Researcher: How does a nanobody grip a surface where greasy patches and exposed strand backbone lie among long, positively charged side chains? That is the problem posed by this site on a bacterial transposase IS200-like domain-containing protein.

The target is: MSHTYAQNMIHVVFSTKDRRKSISLEFQPKMWAYSAAICKKQGIFVHAVGGMEDHVHFLIQVPPTMALAKAVLAIKSNSSRWANEEGHTFAWQQGCAPFSVSASIVPAVVRYIRDQKAHHRKMSFDEEFLVLLKKHGIEFDPNFVFG

The starting nanobody is: QVQLQESGGGLVQAGGSLRLSCAASGGTSRLNYMAWFRQAPGKAREFAAGIDRIDGEPDYEDSVKGRFTISRDNAKNTMYLQMNSLKPEDTAVYYCAAAHFVGDKGDYPPENFDYWGKGTQVTVSS

Computed backbone of the complex, before any changes:
Amino acid sequence: MSHTYAQNMIHVVFSTKDRRKSISLEFQPKMWAYSAAICKKQGIFVHAVGGMEDHVHFLIQVPPTMALAKAVLAIKSNSSRWANEEGHTFAWQQGCAPFSVSASIVPAVVRYIRDQKAHHRKMSFDEEFLVLLKKHGIEFDPNFVFG
Amino acid sequence: QVQLQESGGGLVQAGGSLRLSCAASGGTSRLNYMAWFRQAPGKAREFAAGIDRIDGEPDYEDSVKGRFTISRDNAKNTMYLQMNSLKPEDTAVYYCAAAHFVGDKGDYPPENFDYWGKGTQVTVSS
Repeated sequence: MSHTYAQNMIHVVFSTKDRRKSISLEFQPKMWAYSAAICKKQGIFVHAVGGMEDHVHFLIQVPPTMALAKAVLAIKSNSSRWANEEGHTFAWQQGCAPFSVSASIVPAVVRYIRDQKAHHRKMSFDEEFLVLLKKHGIEFDPNFVFG
Repeated sequence: QVQLQESGGGLVQAGGSLRLSCAASGGTSRLNYMAWFRQAPGKAREFAAGIDRIDGEPDYEDSVKGRFTISRDNAKNTMYLQMNSLKPEDTAVYYCAAAHFVGDKGDYPPENFDYWGKGTQVTVSS
């Protein structure tokens, strides 16, 4: 550990179960803040959190000693539990899409995350997700990408 | 421990200008968003203007757009609010606030902010 010099910047995207609009506009700030607090407790540094009624984006810095899957699981499981405790019928869709981010594009990713409402006036989450997969060179089967 | 110190408040005639400063100290490298909130007598504390550290994009409440300009000097860890064309309704205590993360544009609830200054009084006389 003393000889590891890493900055693991990850843009993570995941949706509500069946892309249901389960995160109302009024609930979103509470969900984003709670999710950021989960990250803080786990040693995960959050640069940005934003999204829509049916999905969320994070830009996080994951400690080099922490598995990415562990970081995402902590966010999803704790936020889902909390949402249900607050009286919402809530579940995340199984899976997630983590994308590595170079330091040089962090400002662009932060802007993209903060501007989700404007972005989705014309584009659905499904369309956005396919664009992200293509942009990051990730192969996918169109018949199963949303399963 | 992060600490925020406001300065630049005072009494000014309507139509006048003031410049507020907020100096941040103590572990400031992870303060990705800073903002000014204001609290008029008998009212809730409300967002006025904010700025992210990473992209430098400013955000303004509608009532201050075009009159207030927020800026941030990351090297000095200081945020500024230039307030022009001041009106009596701008009278409030102005609070500096800082958050670790950048949230959705247009939604700046006080609970997103981890650190707060003690406030500086701005009084605009008619």

Modeller: Every structure and outcome here is a computational prediction, with no assay behind it. Numbering runs sequentially along each chain, without an antibody scheme. The binder's CDR3 lies along the target strand carrying H47 and V49, while CDR2 faces the helical stretch from V106 to R114. Each mutant is compared with the parent, the best design so far.

Researcher: How does the binder substitution V102->Y, in CDR3, change binding?

Modeller: It erodes predicted binding. Both side chains touch target A48 and V110, and the backbone hydrogen bonds to H47 and V49 survive. Tyrosine also reaches R114, but binder I54 loses contact with H47 and V106, so the ring may crowd the neighbouring loop.

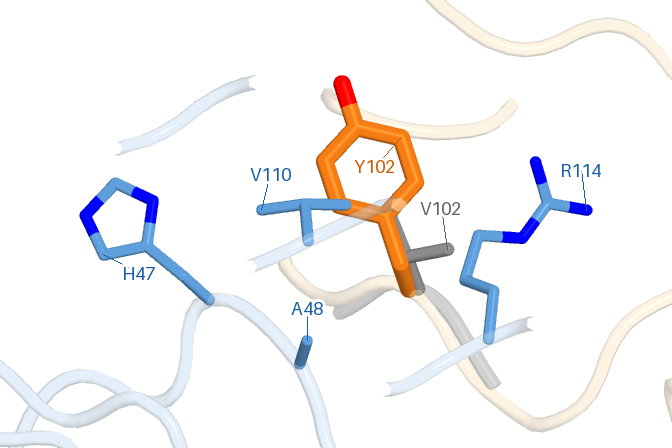
Binder V102->Y near target H47, A48, V110 and R114, with the old side chain gray, the new one orange and target residues blue. Here and below, any dashes link polar atoms that lie close in one sampled model; the text follows the consensus of the predictions, so the two can differ.

Researcher: Is D52->Q, in CDR2, harmful or helpful?

Modeller: Helpful, the model suggests. Aspartate forms a salt bridge with target R114, whereas glutamine only grazes V110 and R114. Binder K105 now rests against R114, but I54 and V102 lose some packing, so the contacts don't readily explain the gain. This mutant becomes the parent.

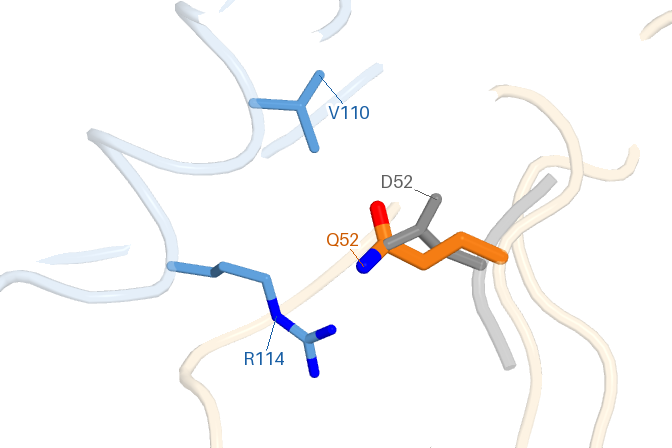
Binder D52->Q beside target V110 and R114.

Researcher: Would you expect D104->Y, in CDR3, to help the binder engage?

Modeller: No, it should hinder engagement badly. Aspartate hydrogen-bonds to target W32 and the G51 backbone, and pairs with K117. Tyrosine leaves no reliable pose to inspect; presumably a bulky neutral ring cannot replace that compact charged group.

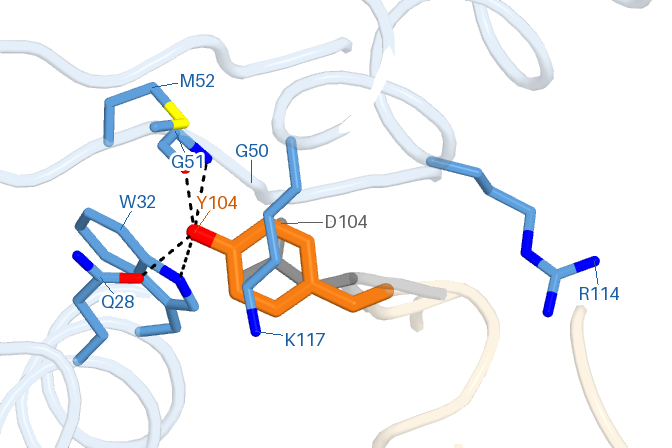
Binder D104->Y with target residues including W32, G51 and K117.

Researcher: Tell me whether I54->Y, in CDR2, affects binding.

Modeller: It doesn't appear to in the prediction. Isoleucine touches target P107, while tyrosine also covers V106 and V110 and hydrogen-bonds to H47. The extra contacts bring no clear advantage, so the parent keeps I54.

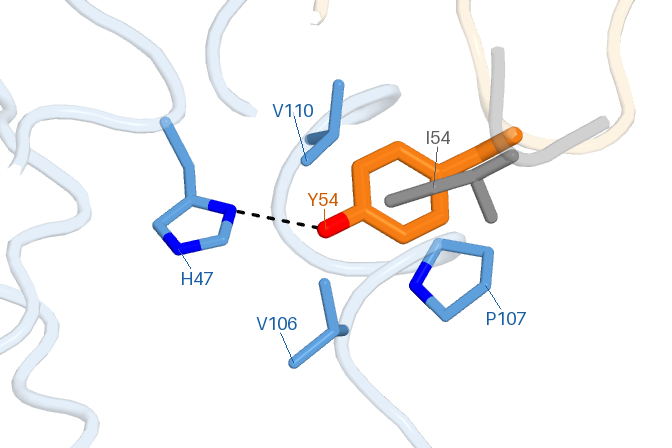
Binder I54->Y near target H47, V106, P107 and V110.

Researcher: Gain, loss or no change from V102->F with D107->Y, both in CDR3?

Modeller: A large predicted loss. In the parent, V102 pairs with the target strand and lies against V110 and R114, while D107 brushes P29. The mutant cannot be placed with confidence. Crowding at 102 would fit the tyrosine result, but either substitution could be responsible.

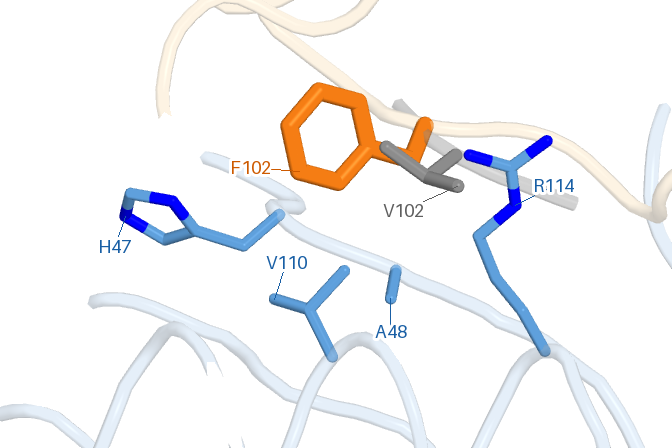
Binder V102->F near target H47, A48, V110 and R114.

Researcher: What do D59->W in CDR2 and V102->I do to binding?

Modeller: They erode it severely in the model, again leaving no dependable pose. Tryptophan removes the charge that pairs D59 with target R114, and isoleucine adds bulk beside the strand. This mutant cannot separate those effects.

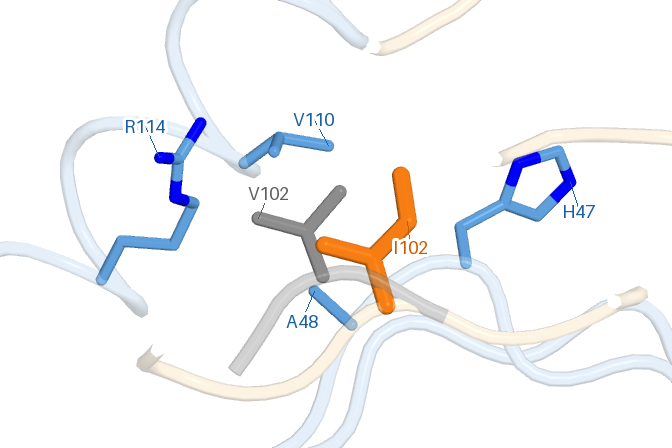
Binder V102->I near target H47, A48, V110 and R114.

Researcher: Is D104->S harmful or helpful?

Modeller: Harmful, by prediction. Serine sits loosely near target W32, G51 and K117, without aspartate's hydrogen bonds or salt bridge. Since small and large replacements both lose, the carboxylate itself probably matters.

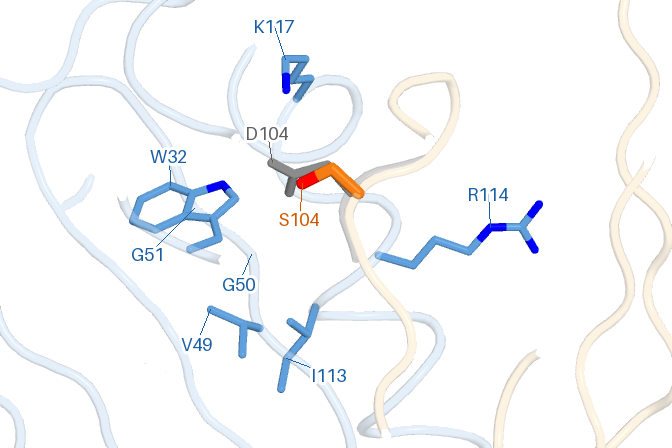
Binder D104->S with target residues including W32, G51 and K117.

Researcher: Would you expect I54->Y together with H100->T, in CDR3, to help?

Modeller: Yes, the pair should help. Tyrosine again extends from target P107 across V106 and V110, and both touches and hydrogen-bonds to H47. Binder H100 skims K40, F45, V46 and H47; threonine skims just the last two. Binder V102 regains contact with A48. Tyrosine alone makes no clear difference, so T100 seems to contribute, whether independently or in concert with it. Both enter the parent.

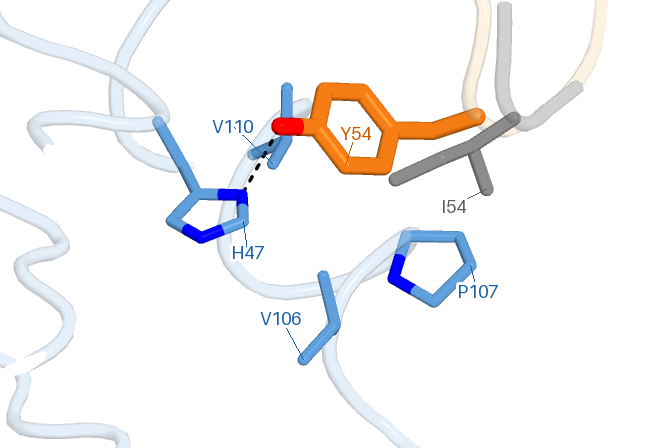
Binder I54->Y near target H47, V106, P107 and V110.

Researcher: Tell me whether Y54->L with D104->A affects binding.

Modeller: It seems to: predicted binding weakens. Of tyrosine's target contacts, leucine retains only P107, and alanine gives up the polar bonds to W32, G51 and K117. Fresh packing by binder Q52, T100 and F101 apparently cannot compensate. The loss could come from either position or both.

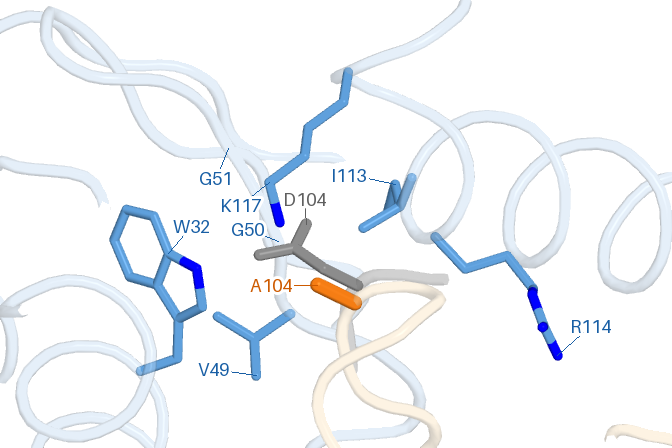
Binder D104->A with target residues including W32, G51 and K117.

Researcher: Gain, loss or no change from Y54->Q?

Modeller: A computed loss. Glutamine makes no lasting target contact, and binder V102 loses its packing against A48. A flexible amide seems a poor replacement for a ring spread over valine and proline side chains.

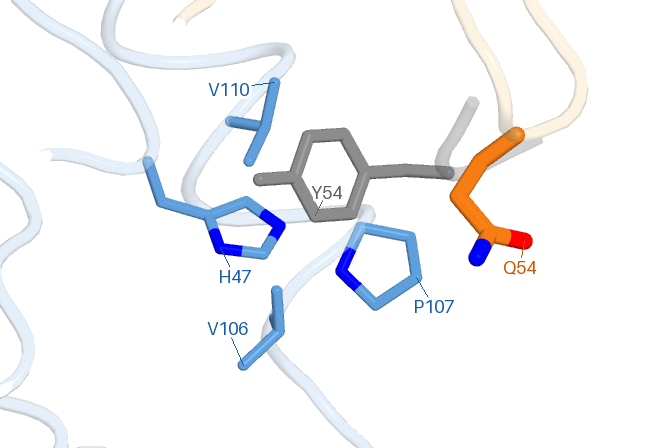
Binder Y54->Q near target H47, V106, P107 and V110.

Researcher: How does Y54->S change binding?

Modeller: It lowers modelled binding. Serine touches target P107 but no longer engages H47, V106 or V110. A hydroxyl alone is apparently insufficient; tyrosine and the earlier isoleucine both offer this patch more nonpolar surface.

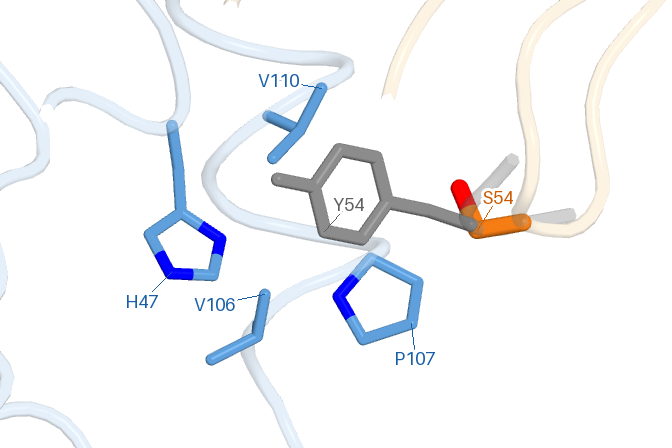
Binder Y54->S near target H47, V106, P107 and V110.

Researcher: Is D59->I harmful or helpful?

Modeller: Very harmful, according to the prediction. The salt bridge to target R114 disappears, and isoleucine finds no stable partner. Binder K105 no longer holds its positive charge near R114, but that does not rescue the mutant. With the earlier tryptophan mutant, this suggests that 59 needs its acid.

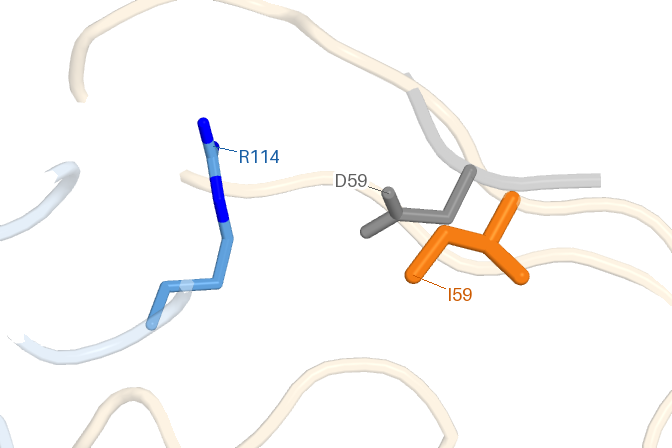
Binder D59->I beside target R114.

Researcher: Would you expect Q52->R to help engagement?

Modeller: No, it should hinder it greatly. Glutamine makes only glancing contact, whereas arginine presses against target R114 and brings positive charge close to both R111 and R114. Repulsion is the likely cost.

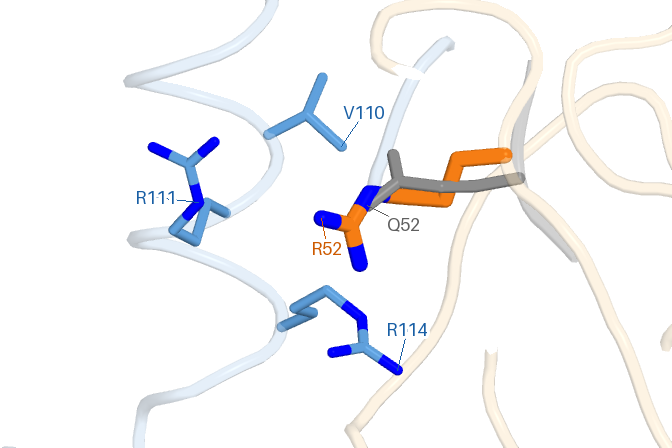
Binder Q52->R near target V110, R111 and R114.

Researcher: Tell me whether N32->I, in the binder's CDR1, with Q52->Y affects binding.

Modeller: It seems to: computed binding drops. Both original residues hardly meet the target. Now I32 lies against F45 and H47, Y52 lies against V110, and binder Y108 hydrogen-bonds to R114. However, binder Y54 loses its hydrogen bond to H47, and both Y54 and V102 lose V110. The new contacts may displace better ones, though neither substitution can be singled out.

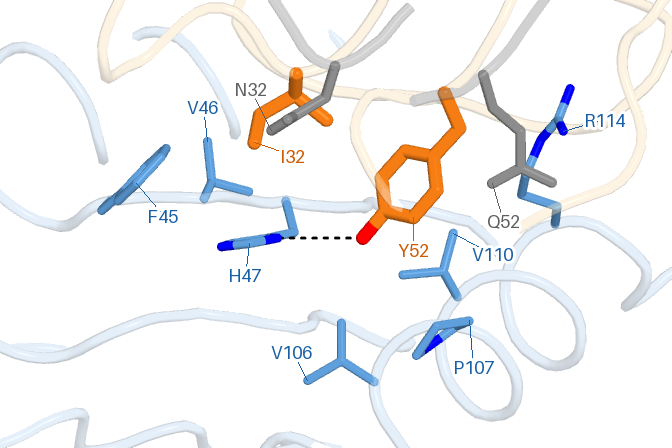
Binder Q52->Y and N32->I with target residues including F45, H47, V110 and R114.

Researcher: Gain, loss or no change from F101->Y, in CDR3?

Modeller: A predicted gain. The ring stays against target A36, V46 and V49 but loses A33, while binder N112 gains a hydrogen bond to the P29 backbone. The added hydroxyl has no evident target partner, so the benefit may come from a small shift in the loop. This mutant becomes the parent.

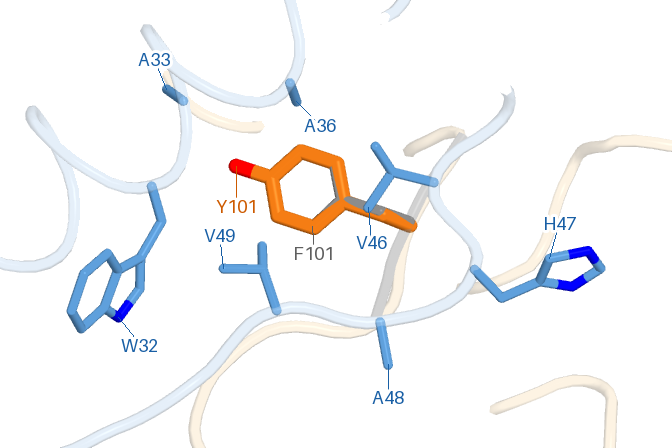
Binder F101->Y with target residues including A33, A36, V46 and V49.

Researcher: Which design comes out best overall?

Modeller: That last mutant, carrying D52->Q, I54->Y, H100->T and F101->Y. Its predicted binding is far better than the starting design's, and its interface is modelled with confidence.

Its sequence is: QVQLQESGGGLVQAGGSLRLSCAASGGTSRLNYMAWFRQAPGKAREFAAGIQRYDGEPDYEDSVKGRFTISRDNAKNTMYLQMNSLKPEDTAVYYCAAATYVGDKGDYPPENFDYWGKGTQVTVSS

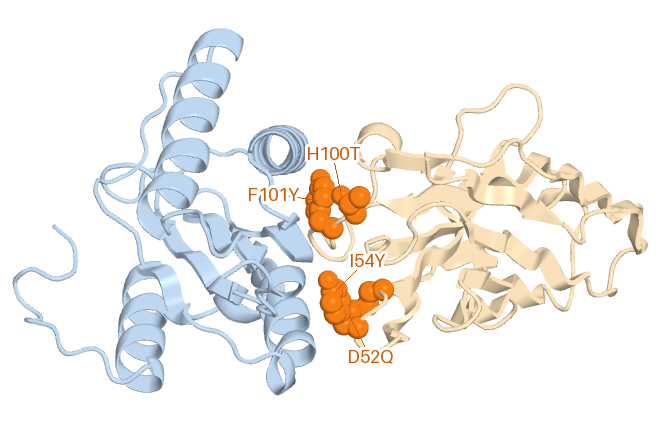
The final complex, with the target pale blue, the binder pale orange and side chains that differ from the start as orange spheres.

Researcher: What does this target want from a binder?

Modeller: The predictions favor a CDR3 that pairs with the target backbone at H47 and V49 through a compact valine at 102. Beside it, they favor tyrosine at 101 against A36, V46 and V49, and aspartate at 104 to meet W32, G51 and K117. In CDR2, they favor tyrosine at 54 over H47, V106, P107 and V110, accompanied by threonine at CDR3 position 100.

Acids face the target's arginines: binder D59 and E57 pair with R114, and D55 with R111, although only D59 is probed by substitution. Position 52 does best with neutral glutamine, so not every salt bridge is worth keeping.

The predictions argue against arginine at 52, a ring at 102, glutamine or serine at 54, and losing the acid at 59 or 104. Extra contacts alone are an unreliable guide, especially when they come at the expense of existing ones.